Biochemist: Which surface of the target does the binder cover? The target is a thioesterase domain-containing protein from Burkholderiaceae, possibly just one domain of it, and the binder is a nanobody.

Target: MYRMNEPVSRPAPPDAVDDTPPDGFVRMATNGGFTAQLGTLYWHAERRAVGIRLGACHLNHLSIPHGGLLATLADTAIGIVLNRESGAKQQSVTAHLSLDYLNTARAGDWIEAQVDVDKMGARLHFATCRLMSGERCLLKANATFAVVRPR

Starting nanobody: DVQLVESGGGLVQPGGSLRLSCAASGRTSRIIAMGWFRQAPGKEREFVVAIELVGFTYDAVSLEGRFTISRDNAKNTVYLQINSLRPEDTAVYYCASATEYSLRNYDRPEDIDYWGQGTLVTVSS

A model of the two together, with the target as the first chain:
């Protein structure tokens, strides 16, 4: 039982020691571009989930996840899931993305972007995504993606 | 109707590198992903790496990034680059492909549609 006020001890920055994802995830790499700036992503096919370990580079000046980072993760996860649901034969682009930011997270937290495909039409795809850390829902997204015709 | 042919196996020294090739032929237009598995003596066939034709690559977390996959689009060929070889990397390496979507994971053997015959990699002790 503590009997005195200790100086507030800030946790050390997330150390690289525990970057192991939950069972069933594999590492996933992009061919560069904006998505590569998220760092290492992980993929779980049965859960249709994209995972990330939140690091210091993902935080804003308040030491919570940057809202743009979370938006990027949701958009990326939806795009990956829609691509896979089309059998990797169909490209699509974001036409609408709306987001509700619900809870915060900390460096070191494991975040899963869990995607539900609502409809895959001929020209428009509709999906939702929840960013989860344990039982906490950090963000809820609704999206419309437009199918890109091959050249 | 898809045939996969591996090449490039052989005997290598620990710490060395090796590049395996896998050429796909037949009805390759249905392939959505290609990859590599390996099977060491007395062990189950295990996932190594995979590449989707439209973007992402995947690798087994346990292999610590020593295995990379690349693709030659013009030749329907994928390559496995193995670096910092260790004796425990001794195995038969199998090329694998997934076709038309009904597969849930590339990292499970039961979800693979076509297999090559395998190429042996031996890392001398």
């Amino acid at each position: 039982m503590y009997r005195m006020n200790e100086p507030v001890s800030r946790p050390a920055p997330p150390d690289a020691v525990d970057d192991t994802p939950p069972d069933g995830f594999v590492r996933m790499a992009t061919n560069g571009g904006f998505t590569a700036q998220l760092g290492t992503l992980y993929w779980h096919a049965e859960r249709r989930a994209v995972g990330i370990r939140l690091g210091a580079c993902h935080l804003n000046h308040l030491s919570i996840p940057h809202g743009g980072l979370l938006a990027t993760l949701a958009d990326t996860a939806i795009g990956i899931v829609l691509n896979r649901e089309s059998g990797a034969k169909q490209q699509s682009v974001t036409a609408h993305l709306s987001l509700d930011y619900l809870n915060t997270a900390r460096a070191g937290d494991w975040i899963e972007a869990q995607v539900d495909v609502d409809k895959m039409g001929a020209r428009l795809h509709f999906a939702t995504c929840r960013l989860m850390s344990g039982e906490r829902c950090l963000l809820k997204a609704n999206a419309t993606f437009a199918v890109v015709r091959p050249r | 109707d898809v045939q996969l042919v591996e090449s490039g196996g052989g005997l290598v020294q620990p710490g060395g590198s090796l590049r395996l090739s896998c050429a796909a032929s037949g009805r390759t237009s249905r392939i959505i992903a290609m990859g590599w598995f390996r099977q060491a003596p007395g062990k189950e066939r295990e996932f190594v790496v995979a590449i989707e034709l439209v973007g992402f690559t995947y690798d087994a977390v346990s292999l610590e990034g020593r295995f990379t996959i690349s693709r030659d689009n013009a030749k329907n060929t994928v390559y496995l680059q193995i670096n910092s070889l260790r004796p425990e990397d001794t195995a038969v390496y199998y090329c694998a492909s997934a076709t038309e979507y009904s597969l849930r994971n590339y990292d499970r053997p039961e979800d693979i549609d076509y297999w090559g015959q395998g190429t042996l990699v031996t890392v001398s002790s």

Structural biologist: It covers the target's strand residues V26 to M28 and Y42 to H44, helical residues including A45, E46, I80 and R84, and nearby loops, mainly using CDR2 and CDR3. Numbering is sequential along each chain, not an antibody scheme. The structures and every gain or loss in binding are computed, with no measurement to confirm them. Each round is compared with the baseline, the best design so far.

Biochemist: What do N105->L and R108->N do in the nanobody's CDR3?

Structural biologist: They are predicted to be harmful. N105 hydrogen-bonds to the backbone of target A45, and R108 forms a salt bridge with target E46. Leucine's side chain cannot hydrogen-bond and asparagine has no charge, so either loss could matter, but the variant cannot be placed reliably.

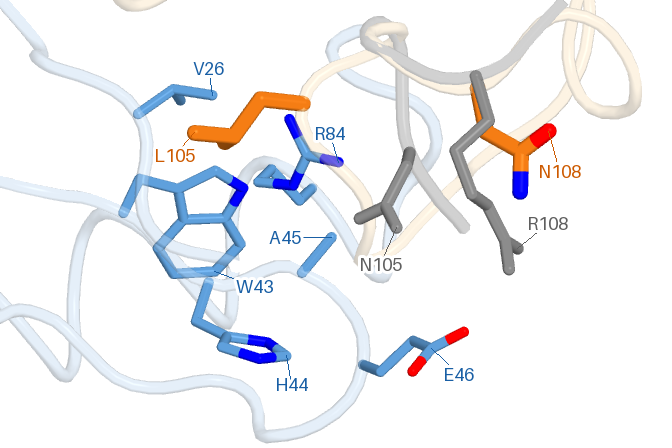
N105->L and R108->N overlaid on the earlier pose near target A45 and E46, with old side chains gray, new ones orange and target residues blue. Each close-up shows one of several predicted models, with close polar atoms joined by dashes; the text counts only contacts that most of the models share.

Biochemist: And Y58->I, in CDR2?

Structural biologist: It comes out behind in the prediction. Y58 lies against the target's V26, M28 and W43, while the isoleucine variant's position is uncertain. A broad ring probably covers this hydrophobic patch better than a short, branched side chain.

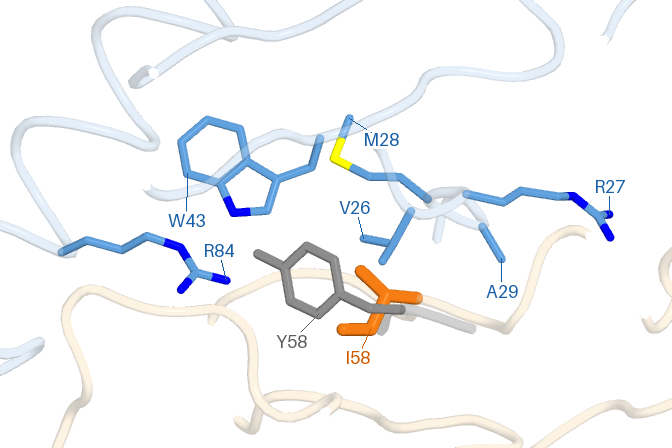
Y58->I beside target V26, M28 and W43.

Biochemist: What about L53->S in CDR2, with Y101->D and L103->Q in CDR3?

Structural biologist: That design is far more likely to bind, by the model, and becomes the baseline. Neither leucine had a steady contact; S53 now grazes target A88, and Q103 brushes target A45 and E46. Position 101 loses its contact with target G87. Elsewhere, nanobody E52, F56 and N105 gain contacts with target R84, W43 and G24 respectively, while R108 loses its salt bridge. Polar replacements for the leucines may let the loops settle differently, but no edit can be credited separately.

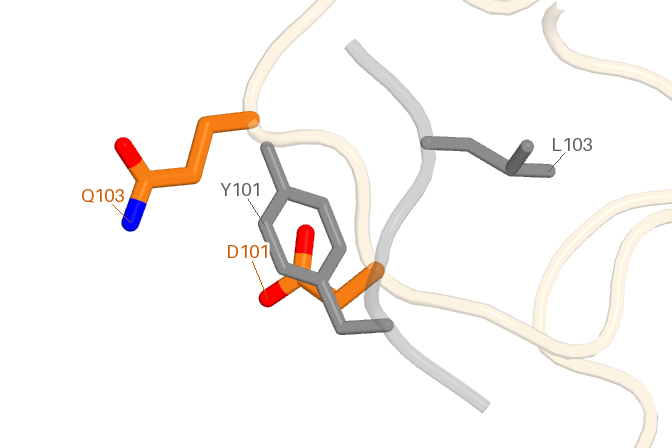
Y101->D and L103->Q, with the old binder overlaid on the new pose and no target residue near enough to draw.

Biochemist: How does D107->Y fare in CDR3?

Structural biologist: It is computed to be strongly unfavorable. D107 rests against target V26. A ring might seem a good partner for valine, yet no dependable pose emerges, and the contacts do not explain why.

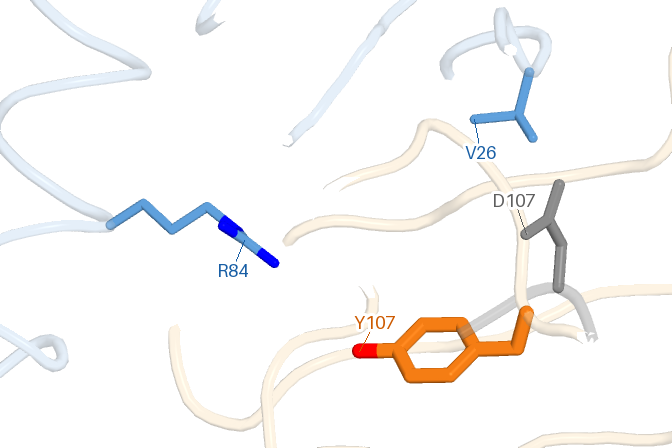
D107->Y overlaid on the earlier pose, with target V26 and R84.

Biochemist: Suppose D107->W comes with T57->L and D59->Y in CDR2?

Structural biologist: Together they are predicted to be harmless but no improvement, so the baseline stays. W107 reaches the target's V26, W43 and A45, so bulk alone cannot explain the previous round. L57 and Y59 keep the backbone hydrogen bonds to target A29 and R27. The pose shifts, however, and the salt bridges from nanobody D59 to target R27 and nanobody E52 to target R84 disappear. Added hydrophobic contact may offset those losses.

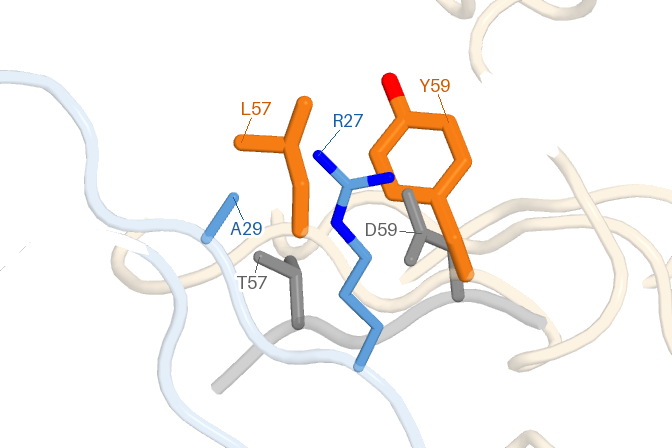
T57->L and D59->Y beside target R27 and A29.

Biochemist: What happens with Y58->F and D59->T, plus R104->T in CDR3?

Structural biologist: The model makes this variant less likely to bind. F58 still covers the target's V26 and W43 and also meets M28. T59 keeps the backbone bond to target R27 but loses the salt bridge and side-chain packing. T104 keeps its backbone bond to target R84 but no longer lies against target E46. The lost charges are plausible causes, though neither is isolated.

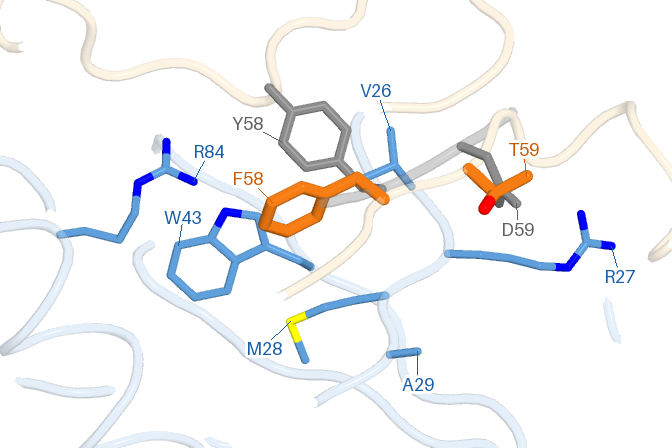
Y58->F and D59->T with target V26, R27, M28 and W43.

Biochemist: And D59->Y paired with N105->Y?

Structural biologist: The pair falls behind in the prediction. Y59 again gives up the salt bridge to target R27. In this baseline, N105 hydrogen-bonds to the target's backbone at G24, W43 and A45, whereas Y105 merely rests against A45 and E46. Since D59->Y was tolerated in other company, I suspect the loss of that small amide's network.

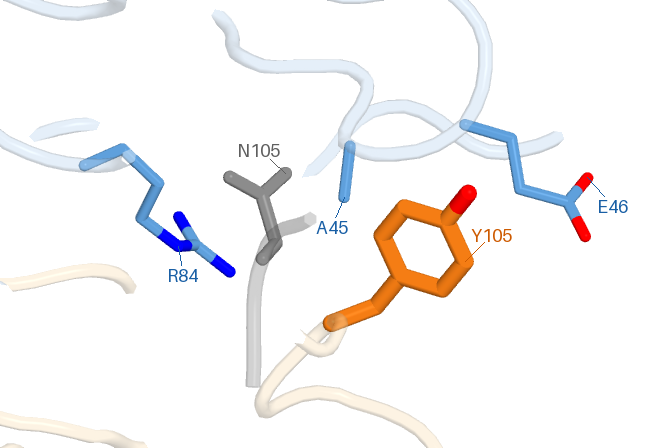
N105->Y near target A45 and E46, with the old binder overlaid on the new pose.

Biochemist: What of F56->I and Y58->A in CDR2, together with R104->L?

Structural biologist: They are predicted to be very harmful, and the model cannot settle on a complex. F56 was touching the target's M28, W43 and I80, Y58 its V26 and W43, and R104 its E46 and R84. Shrinking both rings probably leaves the hydrophobic patch poorly covered, although the arginine's loss may contribute.

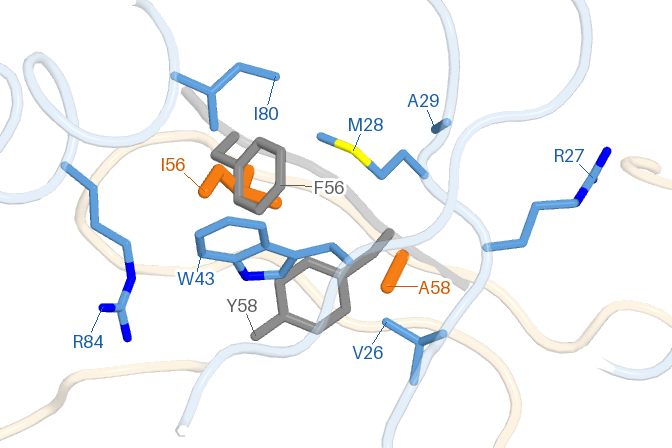
F56->I and Y58->A facing target V26, M28, W43 and I80.

Biochemist: What does E52->S do alone, in CDR2?

Structural biologist: The computed effect is strongly unfavorable. E52 lies along target R84 and forms a salt bridge with it. Serine is short and neutral, and the variant has no trustworthy placement. That suggests the charge pair is an anchor, even though the design with W107 managed without it.

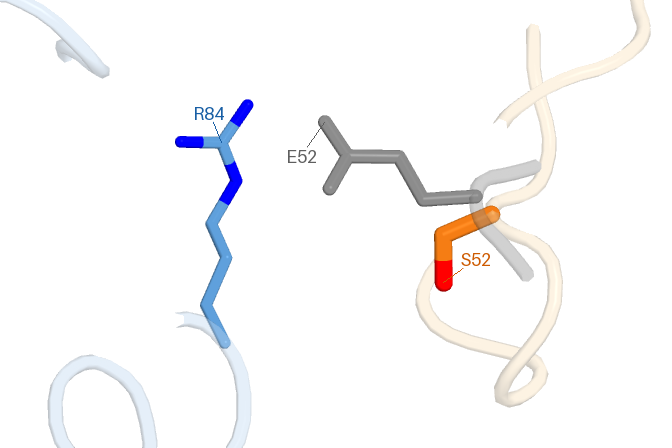
E52->S overlaid on the earlier pose beside target R84.

Biochemist: How about F56->R with D59->H?

Structural biologist: That comes out far behind in the prediction, with no reliable docking. Arginine would bring a charge to the target's hydrophobic M28, W43 and I80, and histidine removes the negative partner of target R27. Either could be responsible.

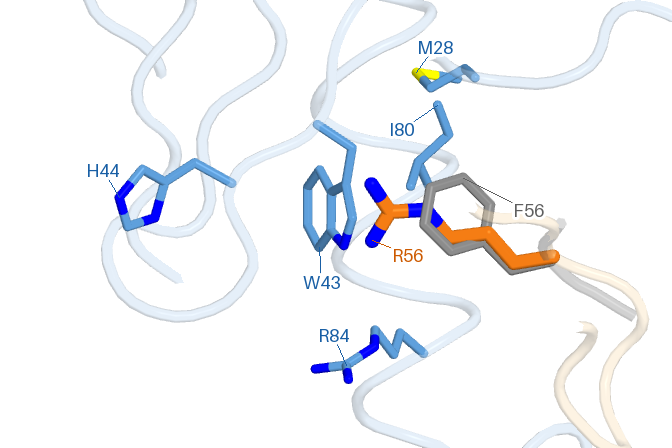
F56->R overlaid on the earlier pose near target M28, W43 and I80.

Biochemist: And R104->L by itself?

Structural biologist: Binding is less likely, by the model. L104 keeps the backbone bond to target R84 but leaves target E46 to lean on R84 and G87. The pose shifts, and nanobody F56 loses contact with target M28. Threonine also lost the E46 contact, so a long, positive side chain probably suits that acidic neighbor.

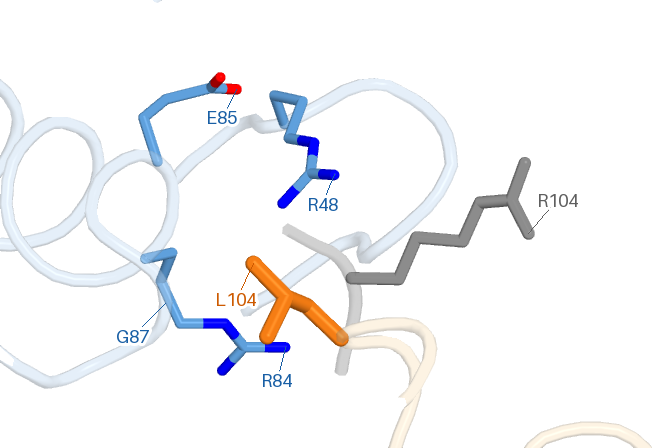
R104->L near target R84, E85 and G87, with the old binder overlaid on the new pose.

Biochemist: What if D101->Y restores the starting residue?

Structural biologist: The edit is predicted to be helpful and joins the baseline. D101 had no steady contact, whereas Y101 lies against target R84, and aromatic rings pair well with arginine's flat, charged end. This suggests the earlier large gain came from the edits at 53, 103 or both.

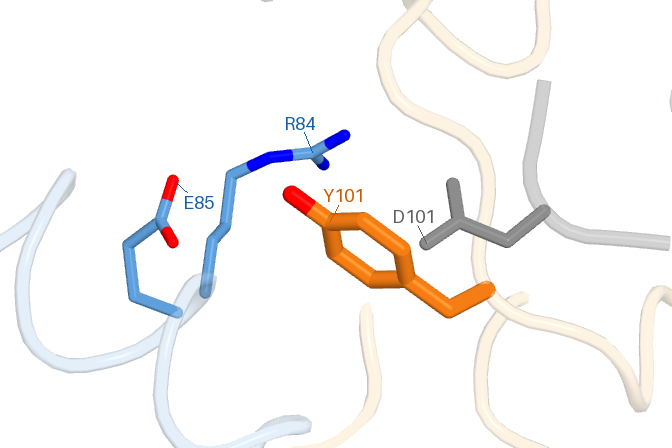
D101->Y beside target R84 and E85.

Biochemist: How do S53->L and Y58->T fare?

Structural biologist: They are computed to be very unfavorable, leaving the pose unresolved. S53 only skimmed target A88, while Y58 covered target V26 and W43. Losing the ring fits the earlier results at 58, but the returning leucine may share the blame.

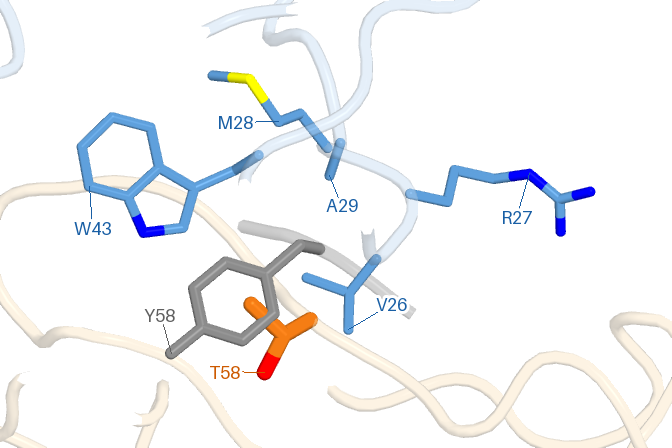
Y58->T with target V26, M28 and W43.

Biochemist: And S53->R with F56->L?

Structural biologist: This pair comes out ahead in the prediction and is carried forward. R53 only brushes target G87. L56 keeps contact with the target's W43 and I80 but lets go of M28, so a ring is not essential there. Nanobody V54 gains a backbone hydrogen bond to target N83 and contacts with target R84 and G87. CDR2 may be seating more closely, through either edit or both.

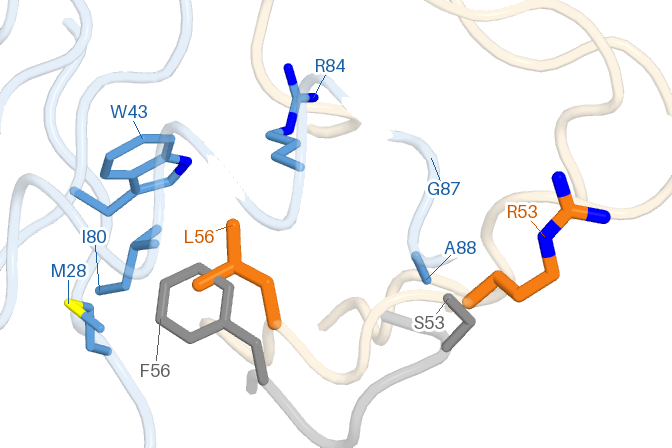
S53->R and F56->L among target W43, I80, G87 and A88.

Biochemist: What about V54->T, L56->A and T57->R, all in CDR2?

Structural biologist: The model finds that design much less likely to bind. R57 keeps the backbone bond to target A29 and adds hydrogen bonds to target T30 and N31. But A56 no longer reaches the target's W43 and I80, and T54 keeps only its A88 contact. Nanobody Y101 and Q103 also lose hydrogen bonds to target R84 and E46. The new polar contacts apparently cannot make up for all that.

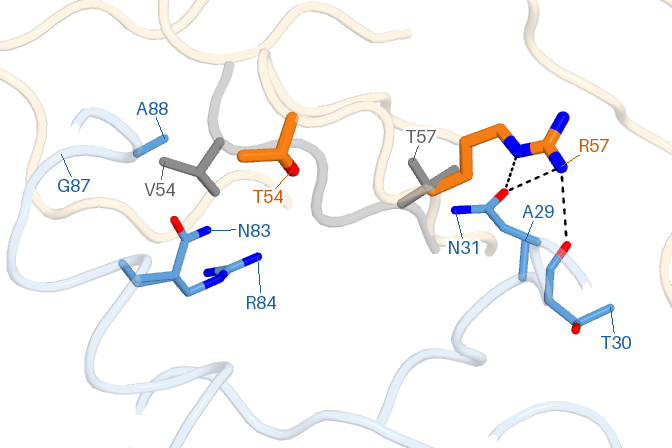
V54->T and T57->R with target A29, T30, N31, N83 and A88.

Biochemist: Which design is best overall?

Structural biologist: The baseline from round fourteen, which differs from the start by L53->R, F56->L and L103->Q. It comes out far ahead of the start in the prediction, with a confidently modelled interface.

Final nanobody: DVQLVESGGGLVQPGGSLRLSCAASGRTSRIIAMGWFRQAPGKEREFVVAIERVGLTYDAVSLEGRFTISRDNAKNTVYLQINSLRPEDTAVYYCASATEYSQRNYDRPEDIDYWGQGTLVTVSS

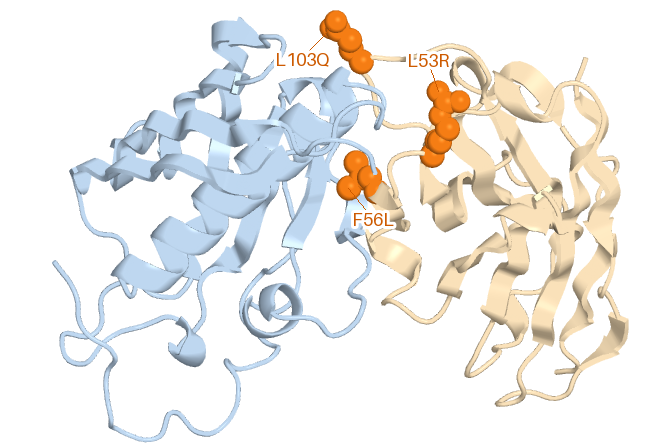
The final complex, with the target pale blue, the binder pale orange and side chains that differ from the start as orange spheres.

Biochemist: So what does this target want from a binder?

Structural biologist: The predictions favor covering its hydrophobic V26, W43 and I80 with a ring at nanobody position 58 and a sizeable hydrophobe, such as leucine, at 56. They favor acidic E52 and D59 opposite the target's R84 and R27, with Y101 also meeting R84. In CDR3, they prefer R104 beside target E46 and a small amide at 105 to bond with the target's backbone. Backbone bonds from nanobody 54, 57, 59 and 103, and framework V61 against target P21, V26 and Y42, complete the main contacts.

Polar residues at 53 and 103 look preferable to leucine, though neither was changed alone. The clearest edits to avoid, by the model, are serine at 52, isoleucine at 58, leucine at 104, aspartate at 101 and tyrosine at 107. Combined edits also warn against alanine or arginine at 56 and against replacing N105.